Target, the uncharacterized protein MT0595 of Mycobacterium tuberculosis: MKAKVGDWLVIKGATIDQPDHRGLIIEVRSSDGSPPYVVRWLETDHVATVIPGPDAVVVTAEEQNAADERAQHRFGAVQSAILHARGT

Starting design, an 81-residue minibinder: SEEERERRNMLTYLRITDTLSKYGIPSYYEEDEDGEAMVVVNDKEISISDVKRILRMAGFDVSAFSFRRDDDGNIIIRFKN

Backbone model:
Amino acid sequence: MKAKVGDWLVIKGATIDQPDHRGLIIEVRSSDGSPPYVVRWLETDHVATVIPGPDAVVVTAEEQNAADERAQHRFGAVQSAILHARGT
Amino acid sequence: SEEERERRNMLTYLRITDTLSKYGIPSYYEEDEDGEAMVVVNDKEISISDVKRILRMAGFDVSAFSFRRDDDGNIIIRFKN
Repeated sequence: MKAKVGDWLVIKGATIDQPDHRGLIIEVRSSDGSPPYVVRWLETDHVATVIPGPDAVVVTAEEQNAADERAQHRFGAVQSAILHARGT
Repeated sequence: SEEERERRNMLTYLRITDTLSKYGIPSYYEEDEDGEAMVVVNDKEISISDVKRILRMAGFDVSAFSFRRDDDGNIIIRFKN
């Protein structure tokens, strides 16, 4: 696993109903991009030194933006469907 | 030495994360701001009893660790001493 400062560390949710756990990588101590990483967790704003488990992935800022745009489109479709139903 | 013990403990934590992953339970190794090492289990539905059972089956000495659920719903696993 290799990462740069500004990449995201993403821990997948245990089930479909549980959200992913995302942290911004703010420091990489190795020269080759290997763990450990200093991470600021999005949900808690806490900073920690992390060694990812097997289920973790590194997402670049570009990849995260693309994923956010896809999620935003799906969310908008759901909101539109809810508003449509209420309007009947 | 102290450095060797810390390395062995870290390796044990990494084996815990590998073991939990085999059951679809995501976790990671963390050192907090005070330098305290732990495993964080990112599963808000699994019980501490079930985590203990999995680790026992994998051959860990569960009594060597403390288990608690934090305010965010994660399970924190730490060597007792």

The site centred on a target strand, whose Thr49 and Ile51 formed backbone hydrogen bonds with the binder's first strand. Binder Tyr28 lay among target Ile11, His21, Trp41, Val50 and Pro52. Two target loops flanked this patch, one carrying Ala14 and Gln18, the other Pro54 and Asp55. All structures and binding effects here were computed, not measured in a laboratory.

The first candidate was p.Glu6Arg/p.Glu31Val/p.Glu45Lys. In the binder, helical Glu6 had no stable target contact, Glu31 paired with the backbone of target Thr49, and loop residue Glu45 rested against target Gln18. Predicted affinity stayed about the same, and the starting design was retained. Binder Val31 kept the pairing, which needs no particular side chain, while Lys45 formed a salt bridge with target Asp17 without evident net benefit.

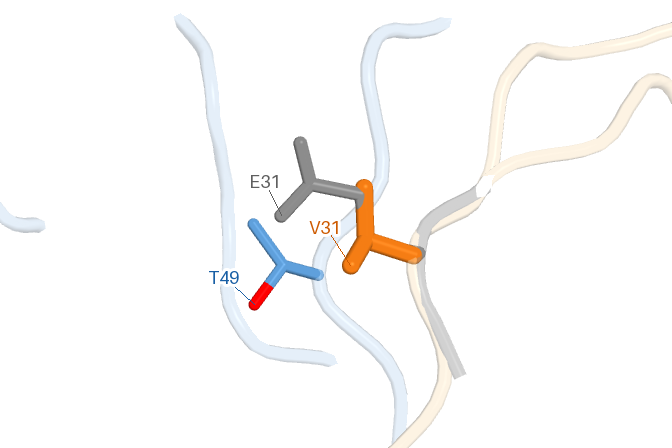
Binder p.Glu31Val beside target Thr49, with the old side chain gray, the new one orange and the target blue. The close-ups each come from a single predicted structure, whose polar contacts are dashed; a bond that most other predictions lack is treated as absent in the text.

Next came p.Thr17Ile/p.Ser47Pro. Binder Thr17, in the first helix, grazed target Gly53 and Pro54; loop residue Ser47 lay outside the interface. The pair probably enhanced recognition in the model and was carried forward. Contacts were essentially unchanged and did not explain the gain.

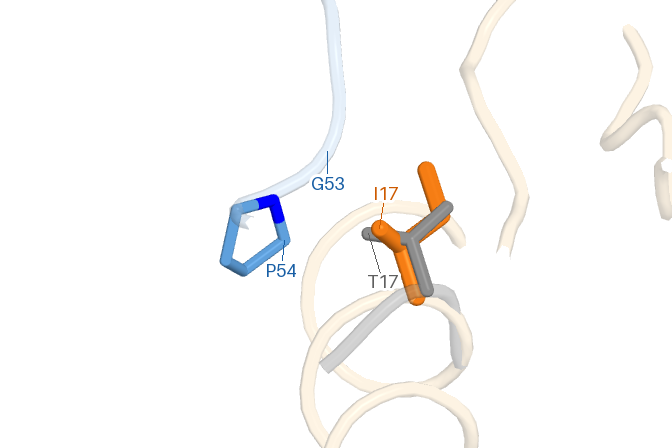
Binder p.Thr17Ile near target Gly53 and Pro54.

In p.Glu30Ala/p.Lys44Arg, the replaced strand glutamate had hydrogen-bonded to target Trp41 and touched Ala48, and the loop lysine had held target Gln18 through packing and a backbone bond. The modelled interface was likely worse than that of the best design so far. Binder Arg44 kept the bond and added a salt bridge to target Glu43, but Ala30 lost the Trp41 bond and binder Tyr28 lost target His21. Those losses may have outweighed the gains.

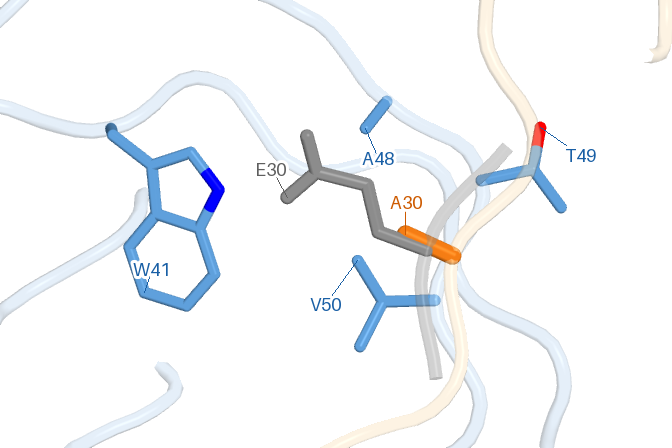
Binder p.Glu30Ala with target Trp41, Ala48, Thr49 and Val50.

Candidate p.Lys22Arg/p.Glu31Val changed a helical lysine with no lasting target partner and the glutamate paired with target Thr49. Computed affinity hardly moved, so neither replacement was kept. The pairing survived, and added packing against target His46 and Asp55 apparently counted for little.

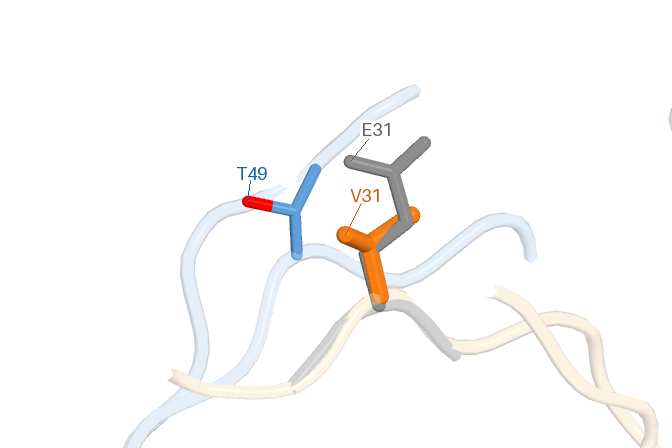
Binder p.Glu31Val opposite target Thr49.

The same strand replacement returned in p.Glu31Val/p.Ser66Arg, alongside a change to a third-strand serine outside the interface. Predicted affinity stayed roughly level, and the pair was set aside. Binder Val31 again paired with target Thr49, while Arg66 found no steady partner.

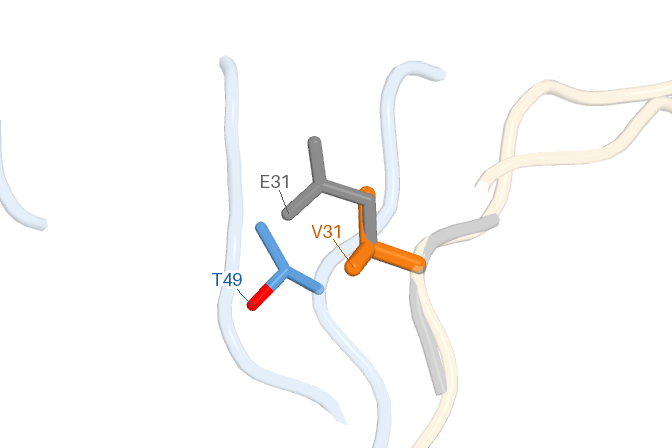
Binder p.Glu31Val and target Thr49.

In p.Thr19Val/p.Asp43Ser/p.Asp71Glu, only binder Asp43 had been engaged, reaching from its loop to touch target Ala14 and hydrogen-bond to Gln18. Per the model, the combination probably impaired recognition. Binder Ser43 only brushed those partners, although Asn42 gained bonds to target Gln18. Serine may have been too short to stand in for aspartate, but its effect was not isolated.

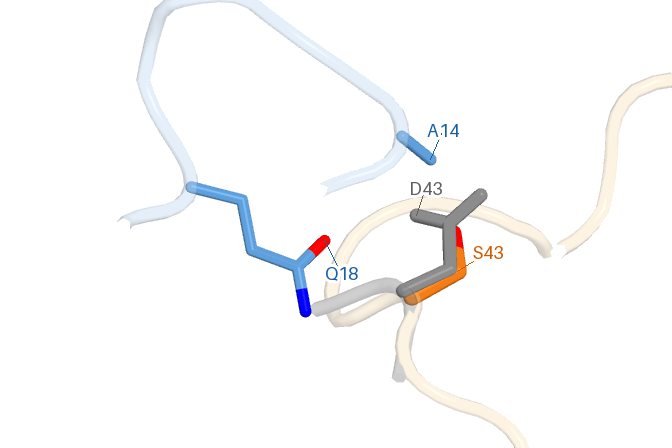
Binder p.Asp43Ser near target Ala14 and Gln18.

Candidate p.Lys44Thr/p.Asp50Ala replaced the lysine against target Gln18 and a second-helix aspartate outside the interface. The predicted interface was likely poorer than that of the best design so far. Binder Thr44 preserved the lysine's contacts, but Asn42 bonded to target Gln18 in place of Asp43, and binder Asp72 approached target Glu43. The rearranged loop or the like-charge repulsion could have been responsible.

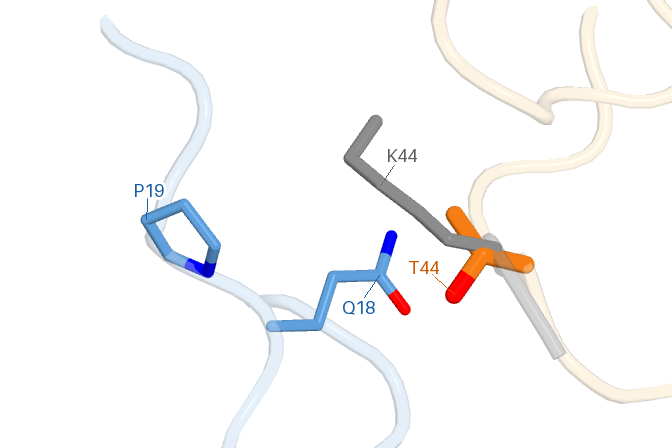
Binder p.Lys44Thr with target Gln18 and Pro19.

With p.Met57Arg/p.Asp71Glu/p.Asp72Leu, the changes fell on two binder residues lacking stable target contacts and on loop residue Asp72, which skimmed target Thr44. Expected affinity moved upward, and all three were carried forward. Binder Leu72 packed against Thr44, while the other two stayed unengaged. Leucine plausibly suited the threonine's methyl group and removed a negative charge near target Glu43, though it was never tested alone.

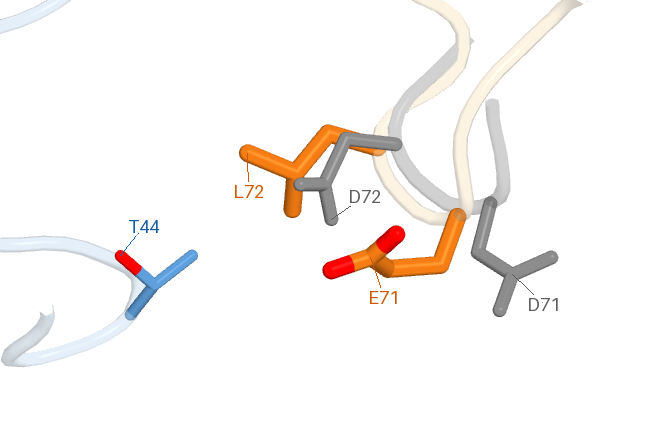
Binder p.Asp71Glu/p.Asp72Leu with target Thr44.

Candidate p.Ile25Leu/p.Glu31Val altered a loop isoleucine that grazed target Asp55 and the glutamate paired with target Thr49. Predicted affinity went up, and both replacements were kept. Their own contacts were unchanged, but binder Glu33 gained a hydrogen bond to the backbone of target Val47. Since earlier Val31 candidates had been neutral, the gain may have depended on Leu25 or on the updated background.

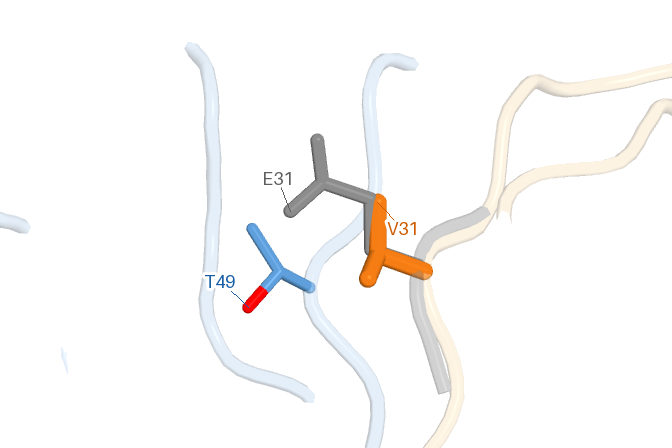
Binder p.Glu31Val next to target Thr49.

In p.Glu30Ala/p.Asp43Ser/p.Asp70Asn, binder Glu30 had bonded to target Trp41 and binder Asp43 to target Gln18; the third-strand aspartate had no regular partner. The model indicated that recognition was probably impaired. Both shortened side chains lost their hydrogen bonds and made only glancing contact, a likely reason for the decline.

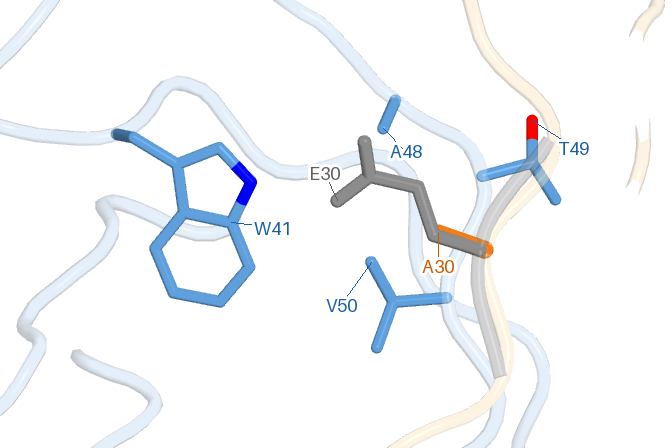
Binder p.Glu30Ala near target Trp41, Ala48, Thr49 and Val50.

Next was p.Ser21Ile/p.Asn42Phe. Binder Ser21, in the first helix, touched target Pro54 and hydrogen-bonded to Asp55, and binder loop residue Asn42 by now bonded to the backbone of target Ile11 and Lys12. The modelled interface was far worse than that of the best design so far. The isoleucine packed against target Gly53, Pro54 and Asp55, and the phenylalanine against target Gly13, Asp20 and His21. The hydrogen bonds vanished, as did the pairing of binder Ser27 with target Gly53, suggesting that nonpolar bulk had disturbed a close polar fit.

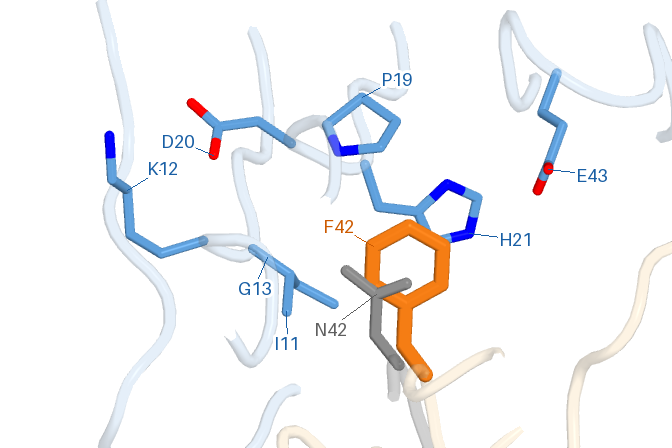
Binder p.Asn42Phe among target residues including Ile11, Lys12, Gly13, Asp20 and His21.

Candidate p.Glu33Tyr/p.Asn42Val replaced two loop residues bonded to the target backbone, the glutamate at Val47 and the asparagine at Ile11 and Lys12. Computed affinity moved downward. Binder Tyr33 scarcely reached Val47, and Val42 lay against target Ile11 and His21. Packing again seemed a poor substitute for hydrogen bonds.

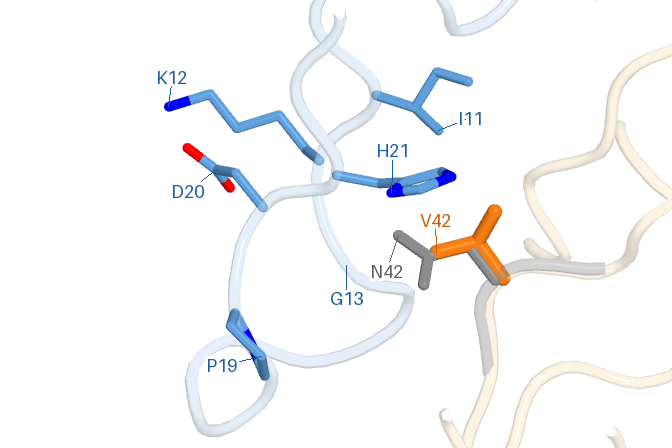
Binder p.Asn42Val among target residues including Ile11, Lys12 and His21.

In p.Tyr29Trp/p.Leu72Tyr, the strand tyrosine had both paired with and leaned on target Ile51, while the leucine touched target Glu43 and Thr44. Predicted affinity went down. Both new residues kept those contacts, but binder Leu14, Glu33 and Asn42 lost interactions with target Ile51, Val47 and Ile11, respectively. Despite some gains elsewhere, the larger rings may have shifted the binder unfavorably.

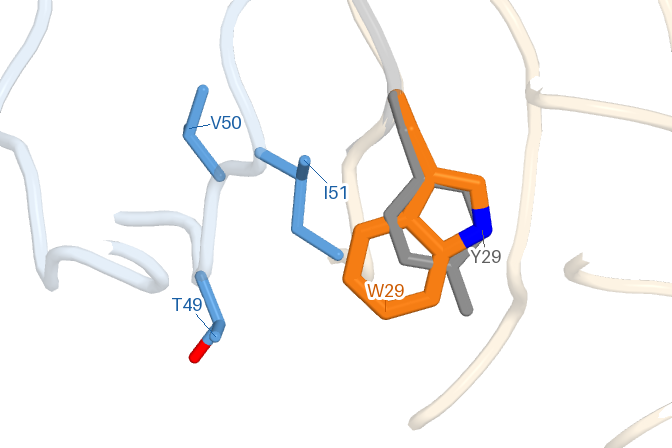
Binder p.Tyr29Trp along target Thr49, Val50 and Ile51.

Before p.Asp32Arg/p.Glu33Phe/p.Glu45Asn, binder Asp32 had brushed target Val47 and Ala48, Glu33 had bonded to target Val47, and Glu45 had rested on target Gln18. Per the model, these replacements probably weakened recognition. All three new side chains made only marginal contact. Phenylalanine could not supply the glutamate's hydrogen bond, which may have contributed.

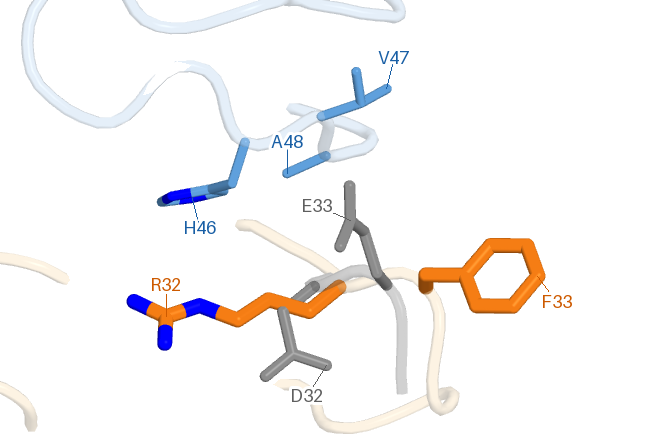
Binder p.Asp32Arg/p.Glu33Phe beside target His46, Val47 and Ala48.

Candidate p.Glu30Ala/p.Asn74Lys changed the glutamate bonded to target Trp41 and a fourth-strand asparagine that grazed target His21. The predicted interface was about equal to that of the best design so far, which stayed in place. Binder Ala30 again lost its bond, while Lys74 packed against target His21 and formed a salt bridge with Glu43. The two effects may have cancelled.

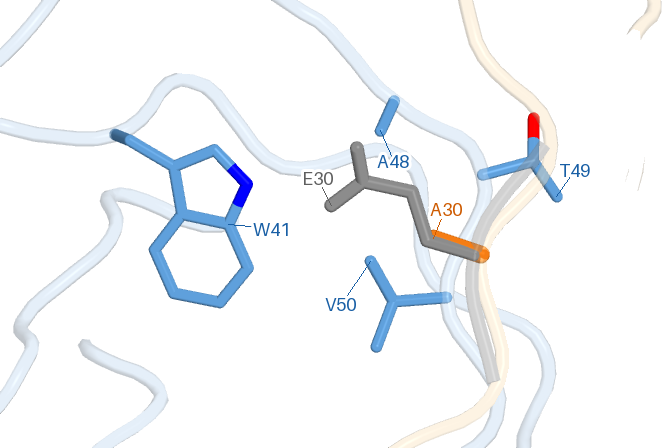
Binder p.Glu30Ala beside target Trp41, Ala48, Thr49 and Val50.

In p.Leu25Arg/p.Glu45Ala, the leucine had lightly touched target Asp55 and the glutamate had lain against target Gln18. Expected affinity moved downward. Binder Arg25 made no salt bridge with Asp55, and Ala45 barely reached Gln18, so the lost packing may have gone uncompensated.

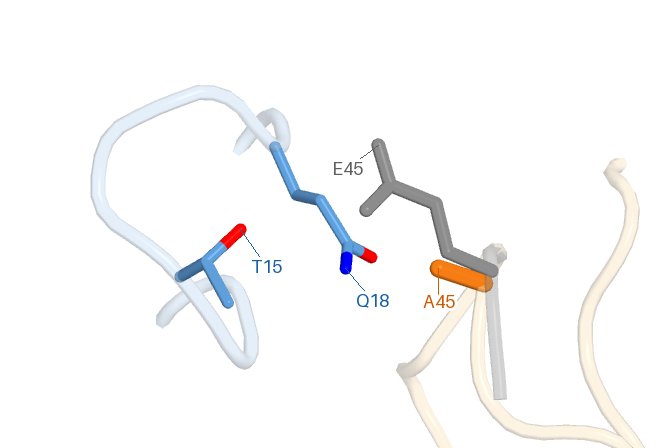
Binder p.Glu45Ala near target Thr15 and Gln18.

The best design overall carried p.Thr17Ile/p.Ile25Leu/p.Glu31Val/p.Ser47Pro/p.Met57Arg/p.Asp71Glu/p.Asp72Leu. It was predicted to be far better than the start, with a confidently modelled interface.

Its sequence: SEEERERRNMLTYLRIIDTLSKYGLPSYYEVDEDGEAMVVVNDKEIPISDVKRILRRAGFDVSAFSFRRDELGNIIIRFKN

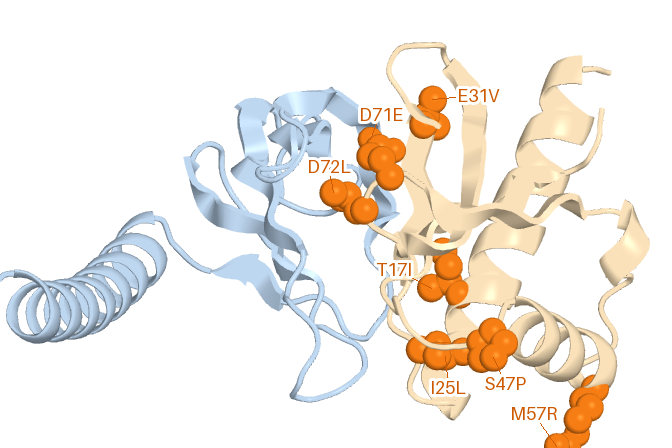
The final complex, with the target pale blue, the binder pale orange and the side chains that differ from the start as orange spheres.

The predictions favored a binder strand that paired through positions 27, 29 and 31 with target Gly53, Ile51 and Thr49. Binder Tyr28, never varied, filled the central patch, and position 31 accepted glutamate or valine. Around that core, they favored hydrogen-bonding binder side chains: Ser21 for target Asp55, Glu33 for the target backbone at Val47, Asn42 for that at Ile11 and Lys12, and Asp43 for target Gln18, with binder Glu45 packing alongside. Binder Glu30 appeared worth keeping for target Trp41 unless another contact compensated, and leucine at binder position 72 seemed to suit target Glu43 and Thr44.

The predictions disfavored candidates with nonpolar residues at binder positions 21 and 42, aromatics at 33, larger side chains at 29 and 72, or shortened ones in the loop facing target Gln18. New salt bridges never accompanied a net gain. Because every candidate combined replacements, these preferences for single positions remained inferences.